Minibinder variants against a putative Se/S carrier protein-like domain

The target is a bacterial protein, the putative Se/S carrier protein-like domain-containing protein.

Target sequence: MLYYLIICRSLTYAQRTAAALGRAGITAHIFRTPRQIAGEGCSHCVKIRQHDLEDALAVLHQVGLPPKRVFLADNGGGYEEVRL

Starting binder sequence: MDEEEVMREVMELMDRRRGMYGFSDETVEALKRLLRENRDKFIRLFEALDSGADPDVADSAIESGGFAEEDLDAAMYVAGFVDEVVEERALRRQ

Computed backbone of the complex, before any changes:
């Protein structure tokens, strides 16, 4: 299955992001960002279903939380950064 | 400010959000315990955030707040729930 990971600069921002999506009816889950895409720091990301990306981006822009980095991911451990 | 109401709202939020994080019953209870045991610290954090401090203050407060190393991850989760209560209250005021 394919899904998106919205990378957040901190756990607090991941929590704000997931809460905003949840209020809009978009299923969201919080994890530590996979090491393959996290870079140097510890960070958290928000997972959403593949078909929710456009709606999620719209919600996040509206509430002032535009994501800077988003990855397309699969259950097999593949990651590809999405050009926003 | 009613500290007991803030504490209750944070704990209720933990219950509402547990599925988003995959938290077990044991983890939720541990977070509530950490909140209660460090009430003064988390109430001060609430006051700072409610007064408009940047959410990154939460990260700094935990990193410098004298928490044991084994509690840092849990304390960060609790701080985030405190911040979310602040956000929910702000939304209700609009």
């Amino acid at each position: 299955m394919l899904y998106y990971l919205i990378i957040c600069r901190s756990l607090t921002y991941a929590q704000r992001t997931a809460a905003a999506l949840g209020r809009a009816g978009i299923t969201a889950h919080i994890f530590r960002t996979p090491r393959q895409i996290a870079g140097e720091g510890c960070s958290h990301c928000v997972k959403i279903r593949q078909h929710d990306l456009e709606d999620a981006l719209a919600v996040l822009h509206q509430v002032g939380l535009p994501p800077k980095r988003v990855f397309l991911a699969d259950n097999g451990g593949g990651y590809e950064e999405v050009r926003l | 400010m009613d500290e007991e109401e803030v504490m209750r709202e944070v704990m209720e939020l933990m219950d509402r959000r547990r599925g988003m994080y995959g938290f077990s019953d044991e983890t939720v209870e541990a977070l509530k315990r950490l909140l209660r045991e460090n009430r003064d610290k988390f109430i001060r954090l609430f006051e700072a955030l409610d007064s408009g401090a940047d959410p990154d203050v939460a990260d700094s407060a935990i990193e410098s707040g004298g928490f044991a190393e084994e509690d840092l991850d849990a304390a960060m989760y609790v701080a985030g729930f405190v911040d979310e209560v602040v956000e929910e209250r702000a939304l209700r005021r609009q």

Every structure and binding outcome here comes from computation, not from experiment.

Round 1. Tyrosine 21 to alanine changes a residue in the binder's first helix that hydrogen-bonds to target Gln15 and rests against both Gln15 and Ile30. The replacement is expected to lower affinity for the target, and the starting design remains the best design so far. The variant cannot be placed on the target with confidence. A methyl group offers neither the ring's surface nor its hydroxyl, so both kinds of contact are probably lost.

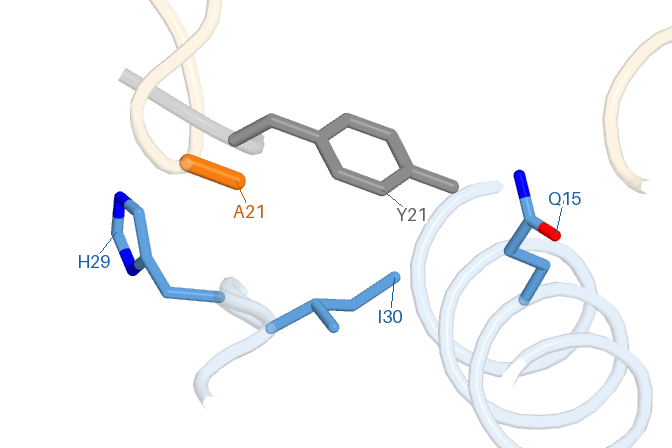
Tyrosine 21 to alanine, laid onto the earlier design's pose, with the old side chain in gray, the new one in orange, and target Gln15, His29 and Ile30 in blue. Here and below, any dashes link polar atoms that lie close in one sampled model; some don't hold up in repeat predictions, and the text doesn't count them.

Round 2. Aspartate 73 to glutamate lengthens a side chain in the binder's fourth helix that forms a salt bridge with Arg32, on a target strand. Carrying this replacement, the binder is predicted to form a stronger interaction than the best design so far, and Glu73 is carried forward. The salt bridge keeps the same partner. The extra methylene may let the carboxylate reach the arginine with less strain.

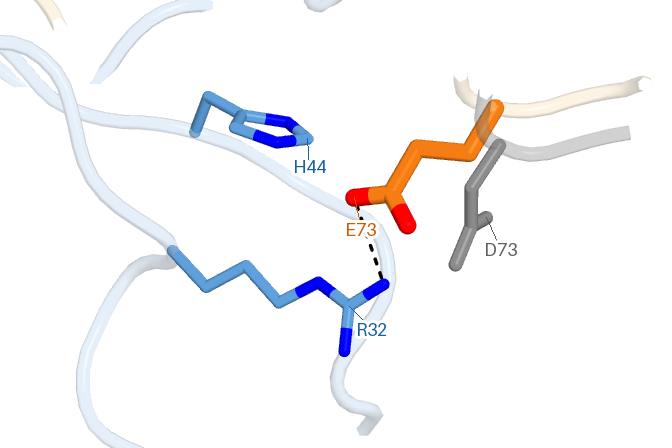
Aspartate 73 to glutamate, with target Arg32 and His44.

Round 3. Methionine 76 to tryptophan alters a fourth-helix residue that only grazes target Leu11 and Gln15. The binder bearing it is predicted to stick to the target far worse than the best design so far, so Met76 stays. No reliable bound arrangement emerges. A plausible reading is that flexible methionine fits a narrow gap where a rigid double ring cannot.

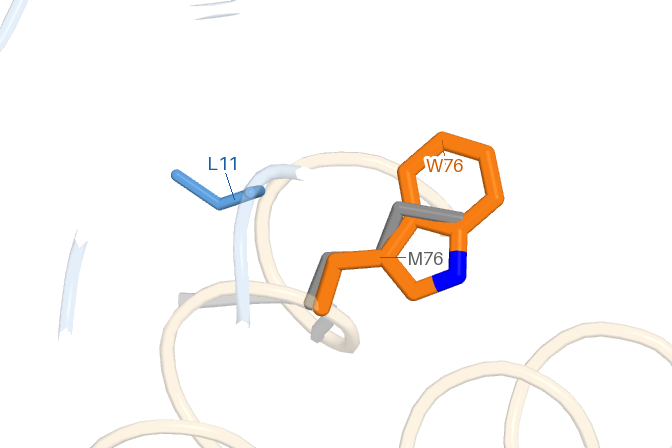
Methionine 76 to tryptophan, with target Leu11.

Round 4. Methionine 20 to tryptophan changes a first-helix residue that lies against target Ala18 and Ile30, and whose backbone hydrogen-bonds to the backbone of Ile30. The variant is computed to be a far worse binder than the best design so far and is set aside. Its position on the target is uncertain. The bulky indole may hold the two chains too far apart for their backbones to pair.

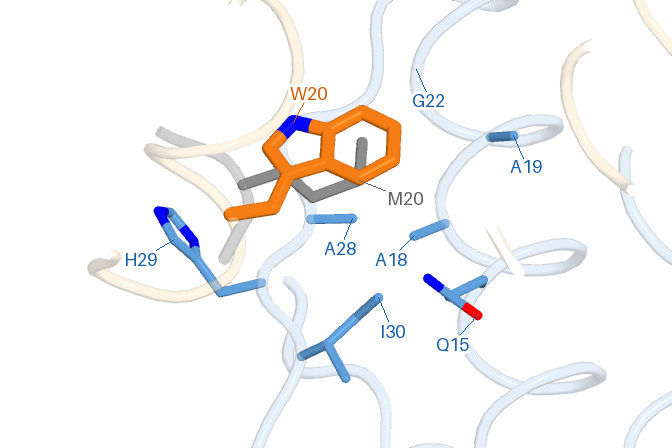
Methionine 20 to tryptophan, with target residues including Ala18, Gly22 and Ile30.

Round 5. Methionine 20 to glutamate puts a charge on the same binder position, beside target Ala18 and Ile30. This replacement is expected to lower affinity sharply, and Met20 is retained. The modelled complex is too doubtful to yield contacts. Glutamate is close to methionine in length, so the likely cost is burying a carboxylate against nonpolar groups. Taken with the tryptophan result, this suggests that the site suits a side chain both slim and hydrophobic.

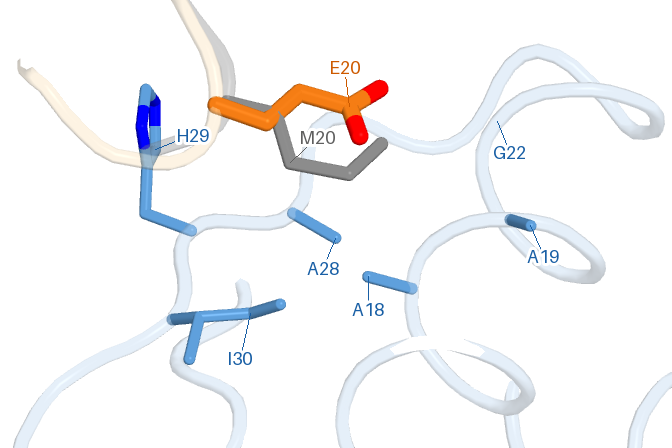
Methionine 20 to glutamate, with target residues including Ala18, Ala28 and Ile30.

Round 6. Glutamate 73 to tyrosine exchanges the binder's salt-bridge partner for target Arg32 for a neutral aromatic residue. With tyrosine here, the predicted interaction is far weaker than that of the best design so far, and Glu73 stays. No dependable binding mode is found. A ring can stack on arginine, but the three residues seen at this position point to a preference for negative charge, best delivered at glutamate's length.

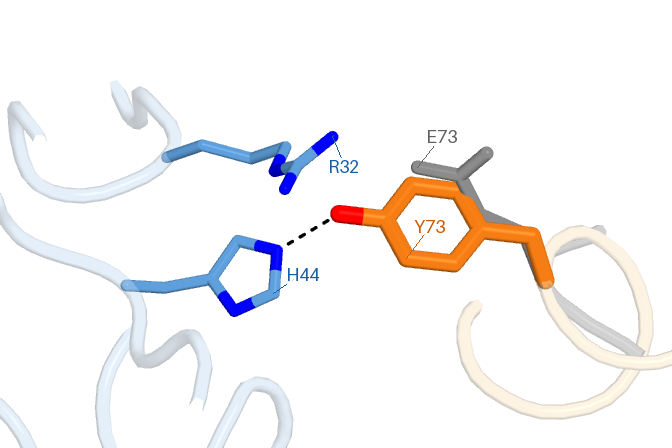
Glutamate 73 to tyrosine, with target Arg32 and His44.

Round 7. Tyrosine 77 to alanine trims a fourth-helix residue that, in the best design so far, presses against target Leu11 and makes a backbone hydrogen bond with target Gln15. The trimmed binder is predicted to hold the target far less well and is not kept. Where it would sit is unclear. Removing the ring probably uncovers Leu11 and leaves a gap between the two proteins.

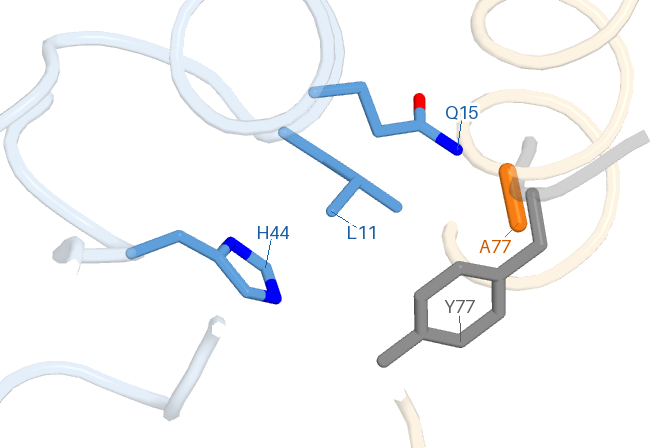
Tyrosine 77 to alanine, with target Leu11, Gln15 and His44.

Round 8. Glycine 80 to glutamate adds a side chain where the binder's fourth helix just brushes target Gln15. The variant is modelled as a much worse binder than the best design so far, so Gly80 remains. There is no trustworthy structure of the complex. Glycine's slight contact may understate its role, since having no side chain could be what lets this helix lie close to the target's helix.

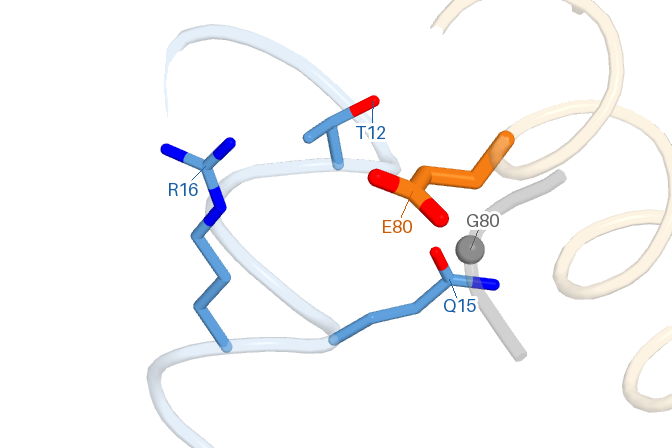
Glycine 80 to glutamate, with target Thr12, Gln15 and Arg16.

Round 9. Tyrosine 77 to glutamine puts a flexible amide in place of the binder residue that meets target Leu11 and Gln15. The replacement is expected to reduce affinity greatly, and Tyr77 is kept. New contacts cannot be assigned with confidence. Glutamine can still form hydrogen bonds, but like alanine it lacks a broad nonpolar face, which is probably what Leu11 needs.

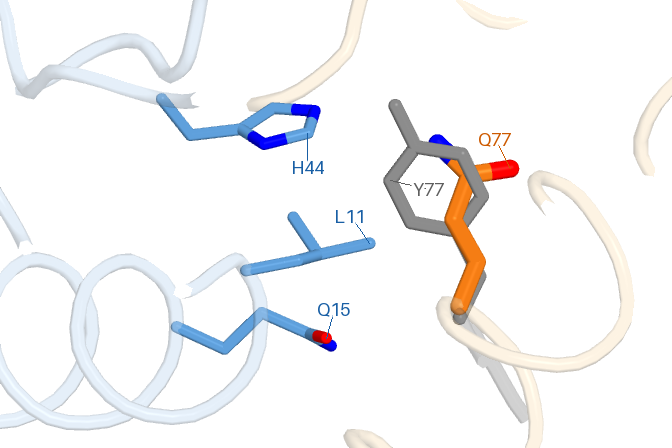
Tyrosine 77 to glutamine, with target Leu11, Gln15 and His44.

Round 10. Phenylalanine 81 to valine shrinks a fourth-helix residue in glancing contact with target Gln15. Carrying valine, the binder forms a weaker computed interaction than the best design so far, and Phe81 stays. Valine makes the same marginal contact with Gln15, so the contacts do not explain the result. Phenylalanine may instead support the binder's own packing, and valine is also less at home in a helix.

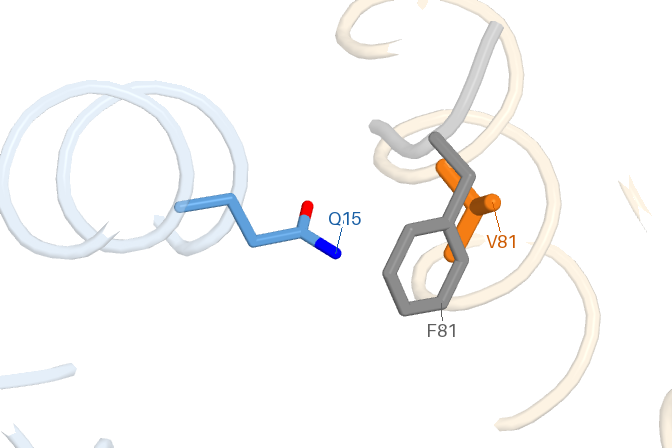
Phenylalanine 81 to valine, with target Gln15.

Round 11. Aspartate 56 to leucine removes a charge in the binder's third helix that pairs with Arg9, in a target loop. The binder bearing leucine is predicted to stick far worse than the best design so far, so Asp56 is retained. Leu56 settles against target Tyr13, and the salt bridge is gone. The new nonpolar contact apparently cannot make up for the lost charge pair.

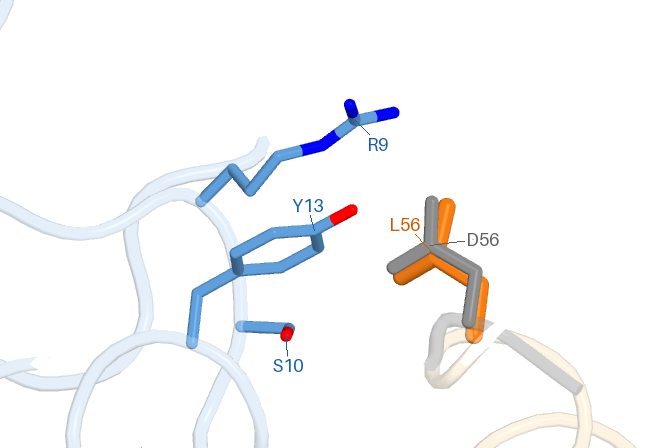
Aspartate 56 to leucine, with target Arg9, Ser10 and Tyr13.

Round 12. Glycine 80 to tryptophan places the largest side chain at the binder position that skims target Gln15. This variant is predicted to be a far poorer binder than the best design so far and is dropped. It has no convincing placement on the target. Because a charged residue and an aromatic one fare alike here, lack of room is the simplest explanation, although smaller side chains are untested.

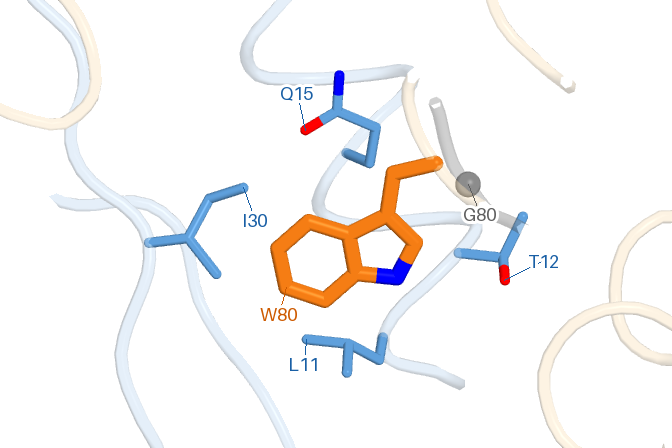
Glycine 80 to tryptophan, with target Leu11, Thr12, Gln15 and Ile30.

Round 13. Tyrosine 77 to aspartate sets a short acid where the binder contacts target Leu11 and Gln15. Affinity is expected to fall steeply, and Tyr77 again stays. The bound geometry is unreliable. A carboxylate is a poor neighbor for leucine, and the similar results with alanine and glutamine suggest that the shared problem is loss of the ring.

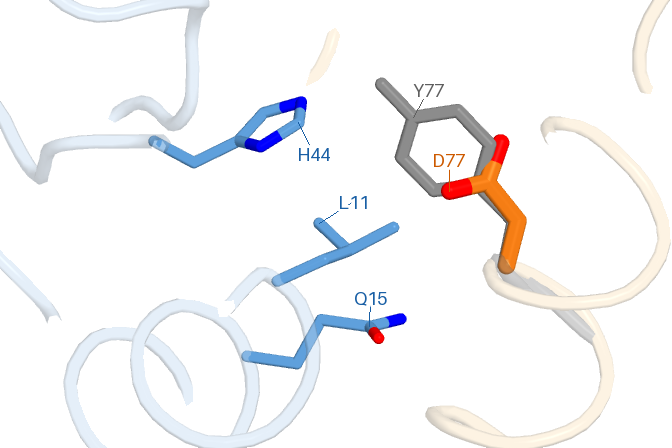
Tyrosine 77 to aspartate, laid onto the earlier design's pose, with target Leu11, Gln15 and His44.

Round 14. Glutamate 87 to tyrosine changes a fourth-helix residue that, in the best design so far, forms a salt bridge with target Arg23. The predicted interaction roughly matches that of the best design so far, which keeps Glu87. Tyr87 lies against Arg23, while binder Leu91 loses its own contact with that arginine. The ring's packing seems about to offset what is given up.

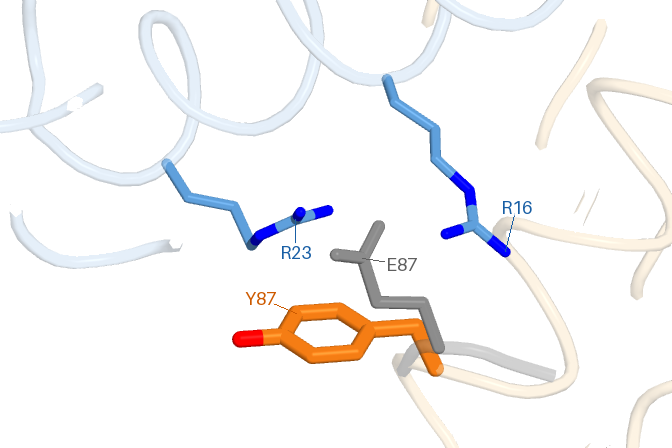
Glutamate 87 to tyrosine, with target Arg16 and Arg23.

Round 15. Aspartate 83 to leucine removes a charge in the binder's fourth helix that pairs with Arg16, on a target helix. The binder bearing leucine is predicted to stick far better than the best design so far, and Leu83 is carried forward with Glu73. Leu83 rests against Arg16, which gains a salt bridge with binder Glu87. Arginine has a hydrocarbon stem as well as a charged tip, and this arrangement probably satisfies both. Unlike in round 11, another acid takes over the charge pairing.

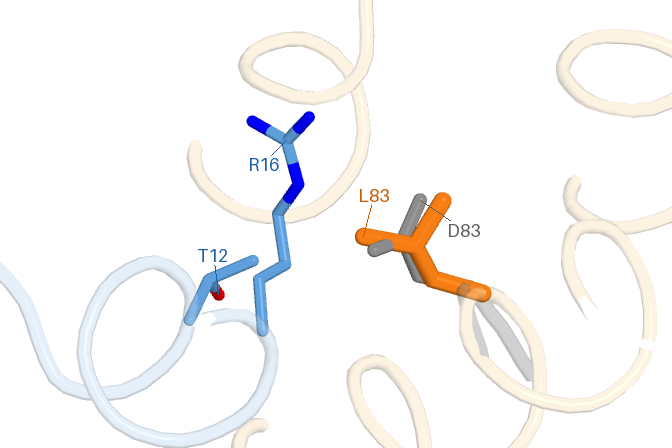
Aspartate 83 to leucine, with target Thr12 and Arg16.

Round 16. Proline 55 to aspartate changes a third-helix residue whose ring sits against target Arg16. The variant is computed to be a far worse binder than the best design so far, so Pro55 stays. Asp55 does form a salt bridge with Arg16, but this may add little when binder Glu87 is already available as a partner. Proline's nonpolar surface and rigid backbone are likely worth more.

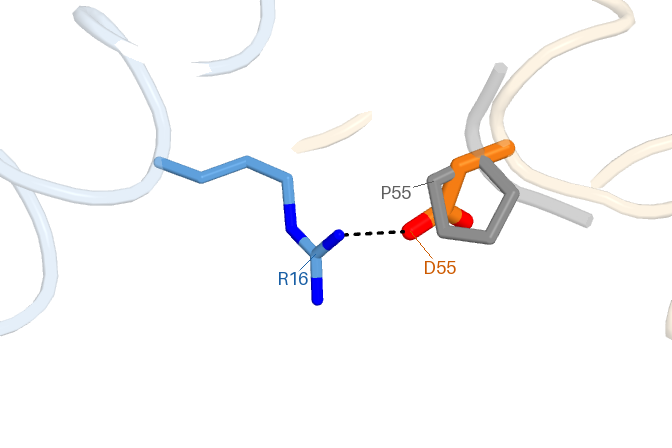
Proline 55 to aspartate, with target Arg16.

Round 17. Glutamate 84 to leucine alters a fourth-helix residue that leans on target Ala19. The replacement is expected to raise affinity for the target, and Leu84 joins Glu73 and Leu83 in the best design so far. Leucine contacts target Gln15 and Arg16 as well as Ala19, although binder Met20 no longer packs against target Ile30. A nonpolar side chain probably suits the alanine's methyl group and the stems of its neighbors better than a carboxylate does.

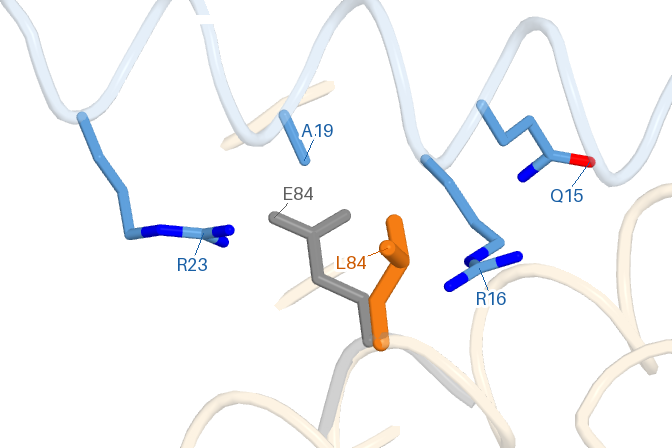
Glutamate 84 to leucine, with target Gln15, Arg16, Ala19 and Arg23.

Round 18. Glutamate 87 to tryptophan replaces the binder acid that now pairs with target Arg16. Carrying tryptophan, the binder forms a weaker predicted interaction than the best design so far, and Glu87 is kept. Trp87 touches target Ala20 and cannot make the salt bridge. Tyrosine is tolerated here while Asp83 still pairs with Arg16, so the charge at 87 may matter more once Leu83 is present, though the different ring could also contribute.

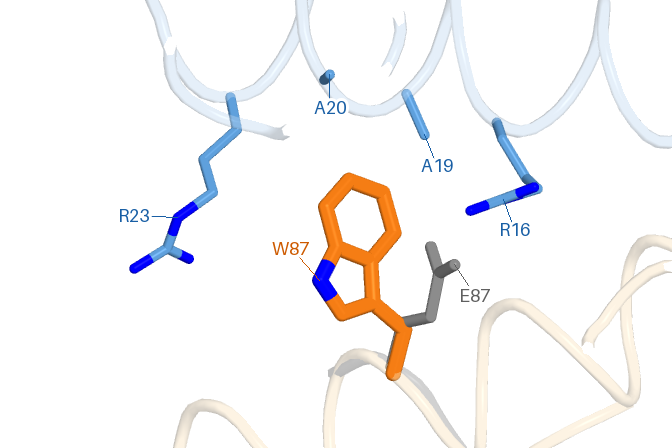
Glutamate 87 to tryptophan, with target Arg16, Ala19, Ala20 and Arg23.

The best design overall combines aspartate 73 to glutamate, aspartate 83 to leucine and glutamate 84 to leucine. It is predicted to bind far better than the starting design, and its interface is modelled with confidence.

Final binder sequence: MDEEEVMREVMELMDRRRGMYGFSDETVEALKRLLRENRDKFIRLFEALDSGADPDVADSAIESGGFAEEDLEAAMYVAGFVLLVVEERALRRQ

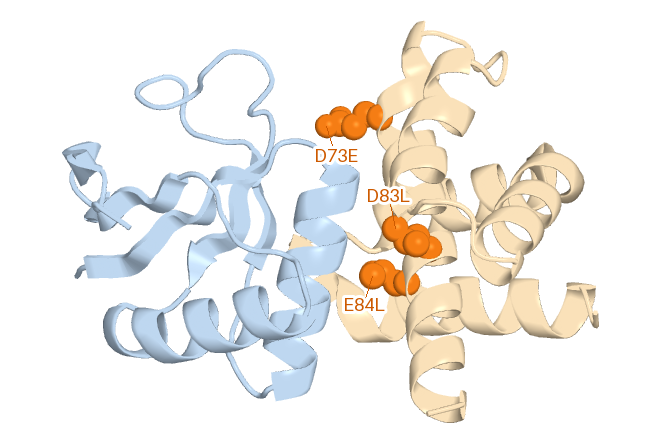
The whole final complex, with the target in pale blue, the binder in pale orange and the side chains that differ from the start as orange spheres.

The predictions favor a binder that lays nonpolar side chains along the target helix running from Leu11 to Arg23 and meets the target's arginines with acids. Leucines suit binder positions 83 and 84, against target Gln15, Arg16 and Ala19, while Pro55 adds further cover for Arg16. Binder Tyr77 supplies a ring for target Leu11, and binder Tyr21 supplies a ring and a hydrogen bond around target Gln15 and Ile30. Position 20 does best with slim, hydrophobic methionine, beside target Ala18 and paired through its backbone with Ile30. The favored binder acids are Asp56 for Arg9, Glu73 for Arg32 and, alongside Leu83, Glu87 for Arg16. Binder Asp59 hydrogen-bonds to target Thr12 and binder Leu91 rests on target Arg23, but neither is varied.

The predictions disfavor tryptophan at binder positions 20 and 76, a charge at 20, large side chains in place of Gly80, and loss of the rings at 21, 77 and 81. They also disfavor removing the acids at 56 and 73, or trading Pro55 for an extra salt bridge. The one salt bridge given up for a predicted gain is at position 83, where leucine packs against the arginine and a neighboring acid takes over its charge.